Q: What is the target, and where does the binder sit?

A: It is a cupin domain-containing protein from the TACK group of archaea, possibly just one domain of it. The binder, a nanobody, is modelled against a patch made mostly of strands and loops. All structures and outcomes here are computed by structure prediction, not measured.

Q: These are the sequences, numbered sequentially rather than by an antibody scheme.

Target: MPVINAKEITGYLVPKPAERELKVVLAPQLGNYDKATILLSLIPPGSSTGLHQHGSDEIMYVVSGEGEAIEIVEGKQTVTKIKPGYVIRTTPGIQHEIKNTGSTTLELFCVFIPPLPTAGAVAEAINKAKEYYSTKRQ

Starting nanobody: DVQLQESGGGLVQAGGSLRLSCAASGSVPSDMLMGWWRQAPGKEREFVARILSDGSTDLADSVKGRFTISIDSAENTLALQMNRLKPEDTAVYYCFAFRSNLYWGQGTQVTVSS

Here is the predicted structure of the unmutated complex.
């Protein structure tokens, strides 16, 4: 039974405008899980995920910190304050953003179903995770 | 761990300039997000500016055009150039660094007299 400390995984520091660190824990591209992408998103104070959308269903659990979950549906914005213990679910195609409104790291445990494609920041984060796992196998 | 030490604060008249510095030491990662927050008396801490190791920057609207953030990678030193200072810029300025963990300095006082 593999037990993974997600915090030890080498993450990718996403550049502006949505500076955050992404640590890919489980993904088909890592060869360790083929049903989802699972990652830790670490958002420093004053930053966010940026407003975006994707083709996967996403579930996020707030591990620590505080912030706002923003969703835009047919031009209408909904803003919900979030804190530890909160779960956020976004459906494919819906524009959303998670903002860190606190002074500590906003830490999110994120599940994407189906797995995210190898593109953009996710591709870089997968490469960083591969580097970590290659050294750990020694 | 990373340790952060601010310097360069002080008293300056409105319209004047100050340059803050933040030296990073310890187990400093090759890439970090670094920046500045400030806290005025009786107010919540607010974002001022940040810079990623690739040189891209972001500044709060209240300081755009007046403040410039830069990093000297050879010295592991973050700088905040503050021009055309206003009394409302009076605050304790905190350096921060982020890479997996979040690190804060102890702060440096900036006081802008009218």
């Amino acid at each position: 039974m593999p037990v993974i400390n997600a915090k030890e995984i080498t993450g990718y520091l996403v550049p502006k405008p949505a500076e955050r660190e992404l640590k890919v824990v489980l993904a088909p591209q890592l060869g360790n899980y083929d049903k989802a992408t699972i990652l830790l998103s670490l958002i420093p104070p004053g930053s966010s995920t940026g407003l975006h959308q994707h083709g996967s269903d996403e579930i996020m659990y707030v591990v620590s910190g505080e912030g706002e979950a923003i969703e835009i549906v047919e031009g209408k914005q909904t803003v919900t304050k979030i804190k530890p213990g909160y779960v956020i679910r976004t459906t494919p195609g819906i524009q959303h953003e998670i903002k860190n409104t606190g002074s500590t790291t906003l830490e999110l445990f994120c599940v994407f179903i189906p797995p995210l494609p190898t593109a953009g920041a996710v591709a870089e984060a997968i490469n960083k995770a591969k580097e970590y796992y290659s050294t750990k196998r020694q | 761990d990373v340790q952060l030490q601010e310097s360069g604060g002080g008293l300056v008249q409105a319209g004047g300039s100050l340059r803050l510095s933040c030296a990073a030491s310890g187990s400093v990662p090759s890439d970090m997000l670094m920046g500045w927050w400030r806290q005025a008396p009786g107010k919540e801490r607010e974002f001022v500016a940040r810079i990623l190791s690739d040189g891209s920057t972001d500044l709060a609207d209240s300081v755009k055009g007046r403040f410039t953030i830069s990093i000297d990678s050879a010295e592991n030193t973050l700088a905040l150039q503050m021009n055309r200072l206003k009394p409302e810029d009076t605050a304790v300025y905190y350096c921060f660094a982020f890479r997996s963990n979040l690190y804060w300095g102890q702060g440096t006082q900036v006081t802008v007299s009218s």

The binder's Phe98, in CDR3, rests against the target's Leu13, Glu21, Leu42 and Pro44. Is F98Y tolerated without loss of affinity?

A: No, predicted affinity falls sharply, and the variant cannot be placed with confidence. Tyrosine adds only a hydroxyl, which may find neither room nor a partner in this largely nonpolar spot.

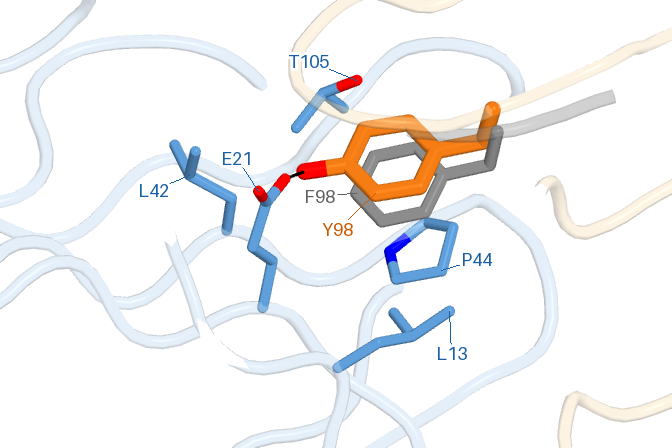
F98Y is shown with the target's Leu13, Glu21, Leu42 and Pro44, with the old side chain gray, the new one orange and target residues blue. The close-ups each come from a single predicted structure, whose polar contacts are dashed; only those that persist from model to model count as bonds in the text.

Q: Leu33 in CDR1 touches the target's Glu19 and Pro44. Arg99 in CDR3 forms a salt bridge with the target's Glu21, hydrogen-bonds to the Gly11 backbone and lies against Leu13. Would ordering L33N+R99Y give me a better binder?

A: No, a far worse one is predicted, with no reliable pose. A nonpolar contact and a positive charge go together, so either swap could be responsible.

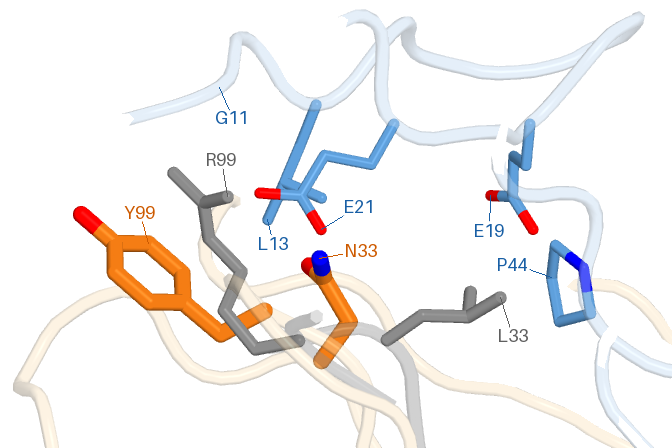
L33N+R99Y is shown with the target's Gly11, Leu13, Glu19, Glu21 and Pro44.

Q: Arg50 in CDR2 makes a salt bridge with the target's Glu19, touches Ser47 and hydrogen-bonds to the Gly46 backbone. Changing it along with Leu33, is binding up, down or flat after L33E+R50W?

A: Far down in the prediction, with no dependable placement. Removing a positive charge and adding a negative one near the target's Glu19 is plausibly unfavorable, though the effects cannot be separated.

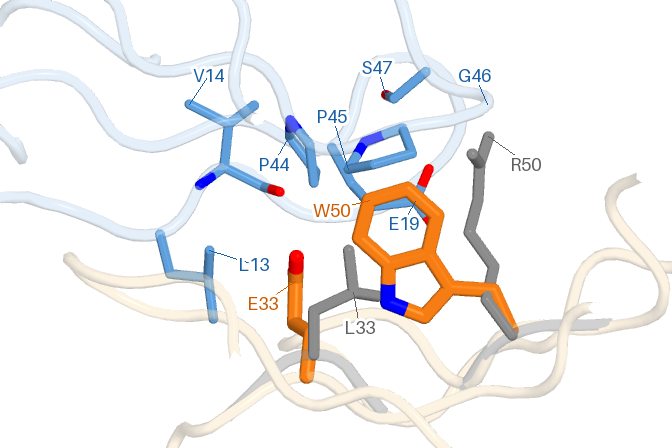
L33E+R50W is laid onto the earlier design's pose, near the target's Glu19, Pro44, Gly46 and Ser47.

Q: Is R99G tolerated, at the arginine that reaches the target's Gly11, Leu13 and Glu21?

A: No, much of the predicted affinity is lost, and the pose is uncertain. Glycine has no side chain to pair with the target's Glu21, and may also loosen CDR3.

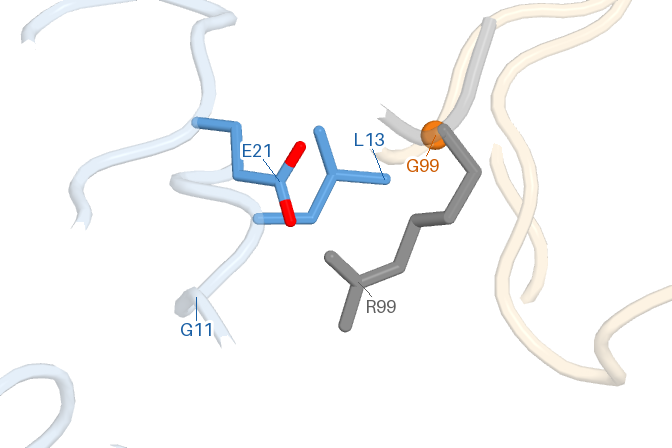
R99G is shown with the target's Gly11, Leu13 and Glu21.

Q: Asp58 in CDR2 only grazes the target's Lys16. Would ordering D58N give me a better binder?

A: Yes, a better one is predicted, and it becomes the current lead. Asn58 merely brushes the target's Pro17 and Glu19, so direct contacts explain little. Shedding a negative charge near Glu19 may help.

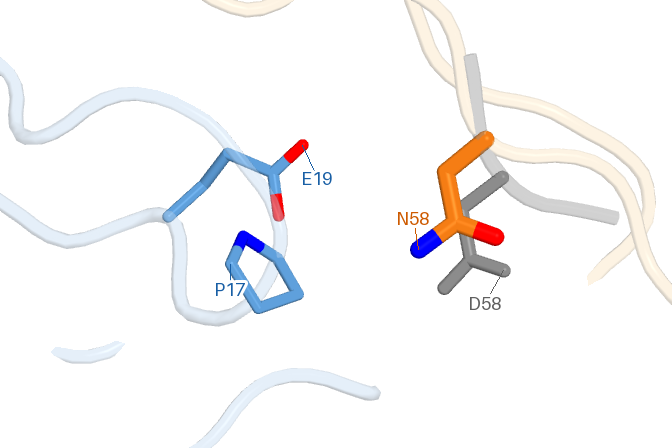
D58N is shown with the target's Pro17 and Glu19.

Q: Leu52 in CDR2 lies on the target's Leu13 and Pro15, and Leu102 in CDR3 on its Pro45 and Thr104. Up, down or flat after L52V+L102F?

A: Predicted binding is far down. Phe102 adds contacts with the target's Pro44 and Thr105, but Val52 hardly reaches Leu13, and the binder's Arg50 loses its bond to Gly46. The shorter valine, the bulkier ring or both may unsettle the fit.

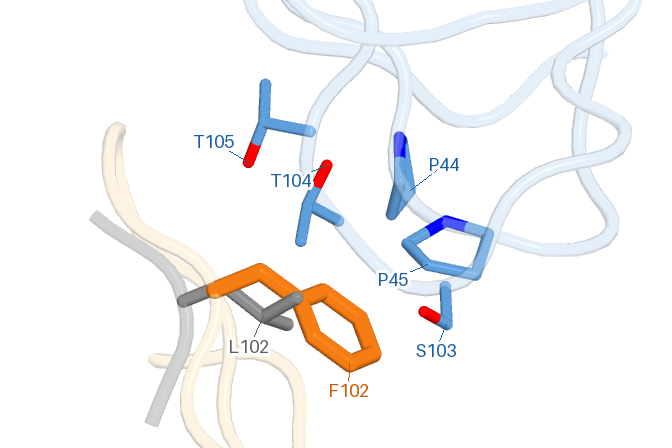
L102F is shown with the target's Pro44, Pro45, Thr104 and Thr105.

Q: Is L33F tolerated, where leucine meets the target's Glu19 and Pro44?

A: Yes, predicted affinity is about unchanged, so the current lead stays. Phe33 touches the target's Leu13, Glu19 and Arg20, while the binder's Phe98 slips off Leu13 and its Arg50 loses the Gly46 bond. Gains and losses seem to cancel.

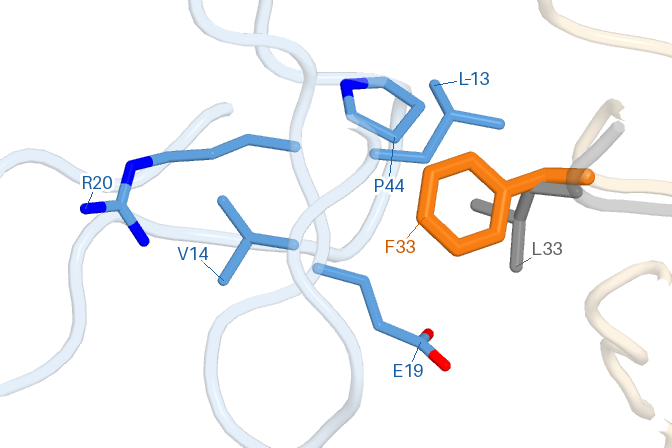
L33F is shown with the target's Leu13, Glu19, Arg20 and Pro44.

Q: Would ordering F98M, at the ring between the target's Leu13, Glu21, Leu42 and Pro44, give me a better binder?

A: No, it is expected to be much worse, and no convincing complex emerges. Methionine is nonpolar but flexible, and probably cannot replace a flat, rigid ring.

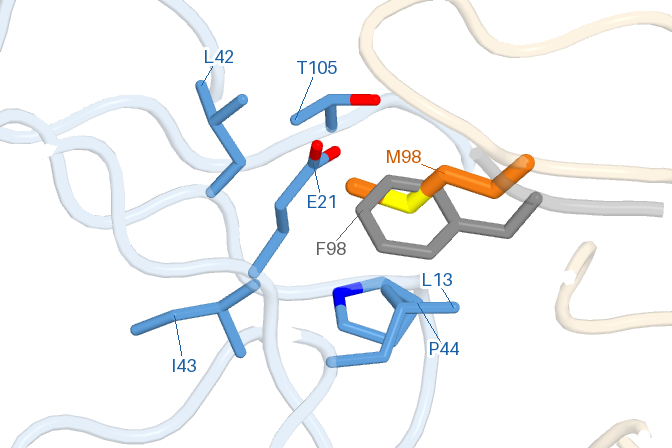
F98M is shown with the target's Leu13, Glu21, Leu42 and Pro44.

Q: Arg50 still pairs with the target's Glu19 and bonds to the Gly46 backbone. Up, down or flat after R50L?

A: Down, by the prediction. Leu50 keeps touching the target's Glu19 but makes neither the salt bridge nor the hydrogen bond, suggesting that arginine's charged tip matters.

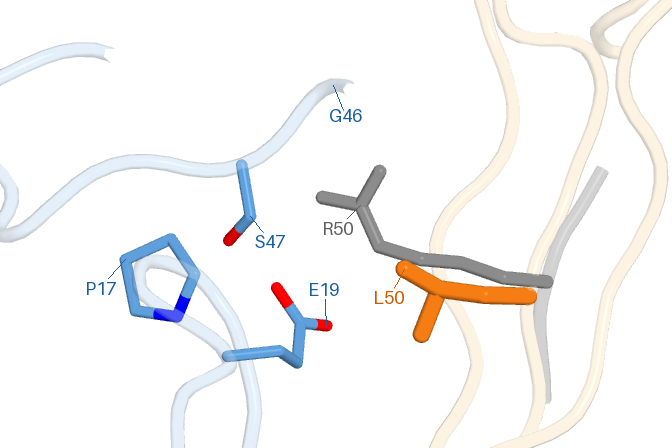
R50L is shown with the target's Pro17, Glu19, Gly46 and Ser47.

Q: Asp54 in CDR2 makes only faint contact with the target's Pro15. Is D54S tolerated?

A: Yes, and predicted affinity even improves, so the current lead now carries D54S+D58N. Ser54 has no consistent target contact, although the binder's Arg50 regains its contact with Ser47. The benefit may be indirect, through loop shape or reduced negative charge.

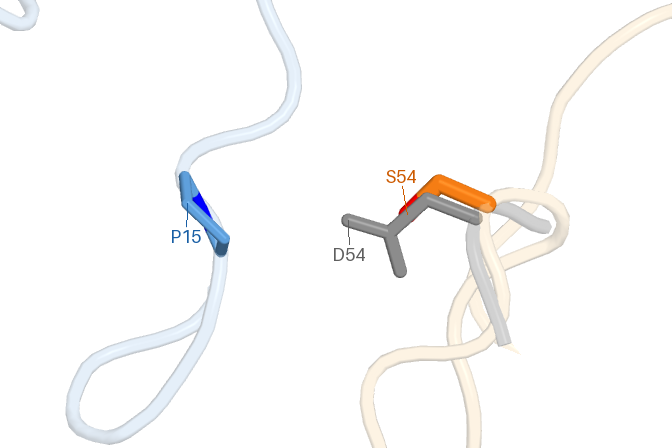
D54S is shown with the target's Pro15.

Q: Phe98 still sits among the target's Leu13, Glu21, Leu42 and Pro44. Would ordering F98L give me a better binder?

A: No, a far worse one is predicted, without a trustworthy pose. Taken with tyrosine and methionine, this suggests the spot needs phenylalanine's shape as well as its nonpolar character.

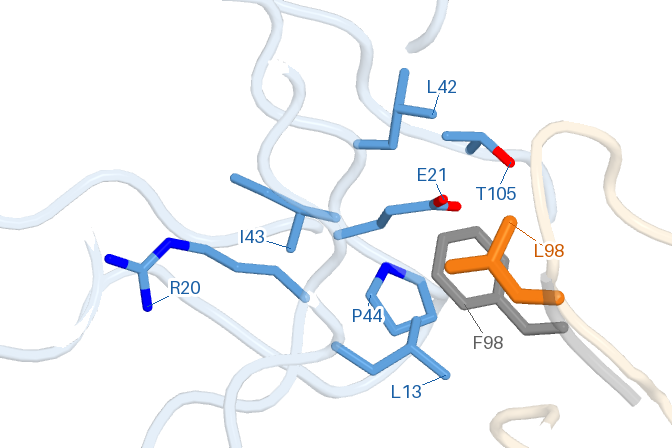
F98L is shown with the target's Leu13, Glu21, Leu42 and Pro44.

Q: Leu102 leans on the target's Pro45 and Thr104. Up, down or flat after L102H?

A: Modelled binding is down. His102 hydrogen-bonds to the target's Thr105 but leaves Pro45, which the binder's Phe96 and Trp104 now touch. The binder's Arg50 also loses Ser47 and a bond it had to the Pro17 backbone. The new hydrogen bonds apparently do not pay for the shifted fit.

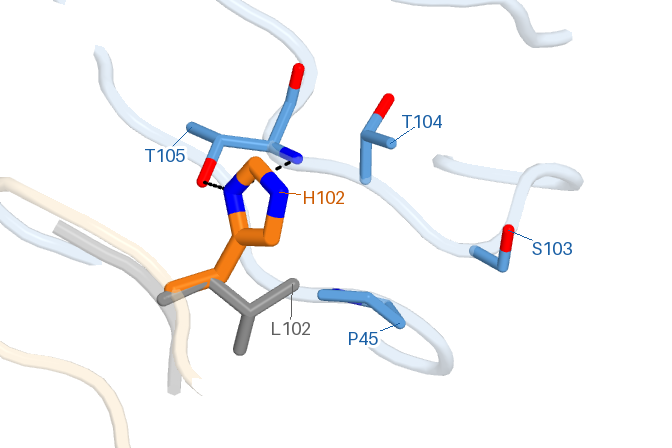
L102H is shown with the target's Pro45, Thr104 and Thr105.

Q: Arg99 keeps its contacts with the target's Gly11, Leu13 and Glu21. Is R99V tolerated?

A: No, predicted affinity drops steeply. Val99 scarcely reaches the target's Glu21, and a new salt bridge from the binder's Asp31 to the target's Lys128 does not compensate. Valine likely lacks both the reach and the charge.

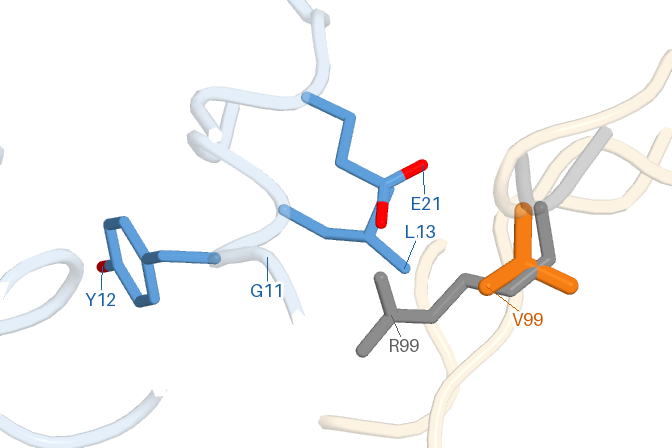
R99V is shown with the target's Gly11, Leu13 and Glu21.

Q: Ser56 in CDR2 hydrogen-bonds to the backbone of the target's Lys16. Changing it along with Arg99, would ordering S56Y+R99M give me a better binder?

A: No, the prediction is much worse. Tyr56 trades that bond for contact with the target's Pro15. Met99 still lies against Leu13 and Glu21, but without the salt bridge or the Gly11 bond. That fits a need for arginine's polar end, though Tyr56 may share the blame.

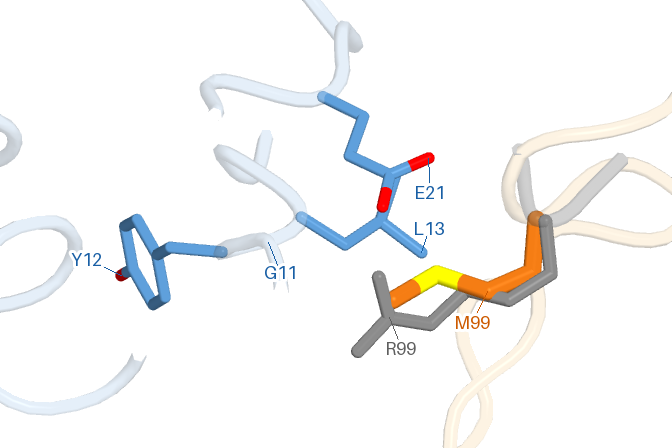
R99M is shown with the target's Gly11, Leu13 and Glu21.

Q: Arg50 now engages the target's Pro17, Glu19, Gly46 and Ser47, and Ser100 in CDR3 hydrogen-bonds to its Glu21 and Lys23. Up, down or flat after R50F+S100A?

A: Far down, as computed. Phe50 lies against the target's Glu19, Gly46 and Ser47 without polar bonds, and Ala100 keeps only its backbone bond to Glu21. Packing seems a poor substitute, but the loss cannot be assigned to either swap.

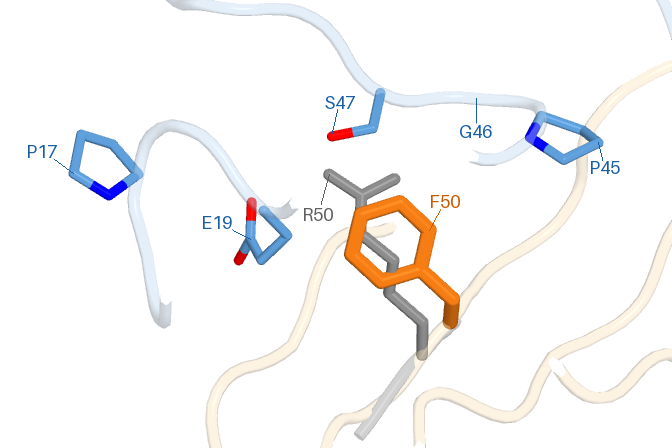
R50F is shown with the target's Pro17, Glu19, Gly46 and Ser47.

Q: Asp31 in CDR1 touches the target's Leu13, and Thr57 in CDR2 just skims its Lys16. Is D31E+T57S tolerated?

A: Yes, and predicted affinity improves, making this the current lead. Glu31 forms a salt bridge with the target's Lys128, on a helix, and Ser57 bonds through its backbone to Lys16. A few contacts fade, including the binder's Ser100 side-chain bond to Glu21. Glutamate's longer reach may help, but neither swap is tested alone.

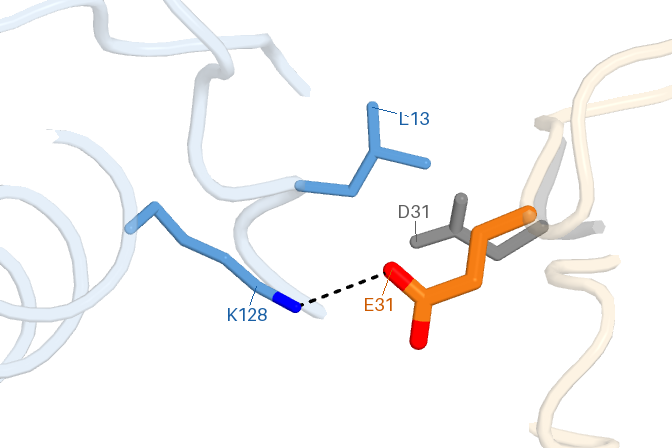
D31E is shown with the target's Leu13 and Lys128.

Q: Which design is best overall?

A: The one carrying D31E+D54S+T57S+D58N. It has a confidently modelled interface and is predicted to bind far better than the start.

Final nanobody: DVQLQESGGGLVQAGGSLRLSCAASGSVPSEMLMGWWRQAPGKEREFVARILSSGSSNLADSVKGRFTISIDSAENTLALQMNRLKPEDTAVYYCFAFRSNLYWGQGTQVTVSS

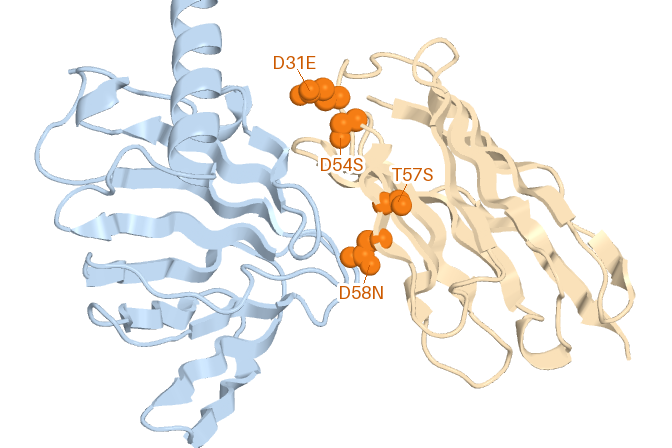
The whole final complex is shown with the target pale blue, the binder pale orange and the side chains that differ from the start as orange spheres.

Q: What does this target want from a binder?

A: The predictions favor phenylalanine at binder position 98, against the target's Leu13, Leu42 and Pro44, flanked by two arginines: Arg99 for the target's Glu21 and Arg50 for its Glu19, both also bonding to target backbone. They favor keeping leucine at 102, and accept leucine or phenylalanine at 33. The binder's Leu52 and Ser100 look worth retaining, though each changes only in a pair.

The predicted gains come at the edges, from neutral polar residues replacing the binder's aspartates at 54 and 58, and from Glu31 with Ser57. The predictions argue against replacing either arginine with an uncharged residue, substituting even close relatives for Phe98, or adding contacts at the expense of those central ones.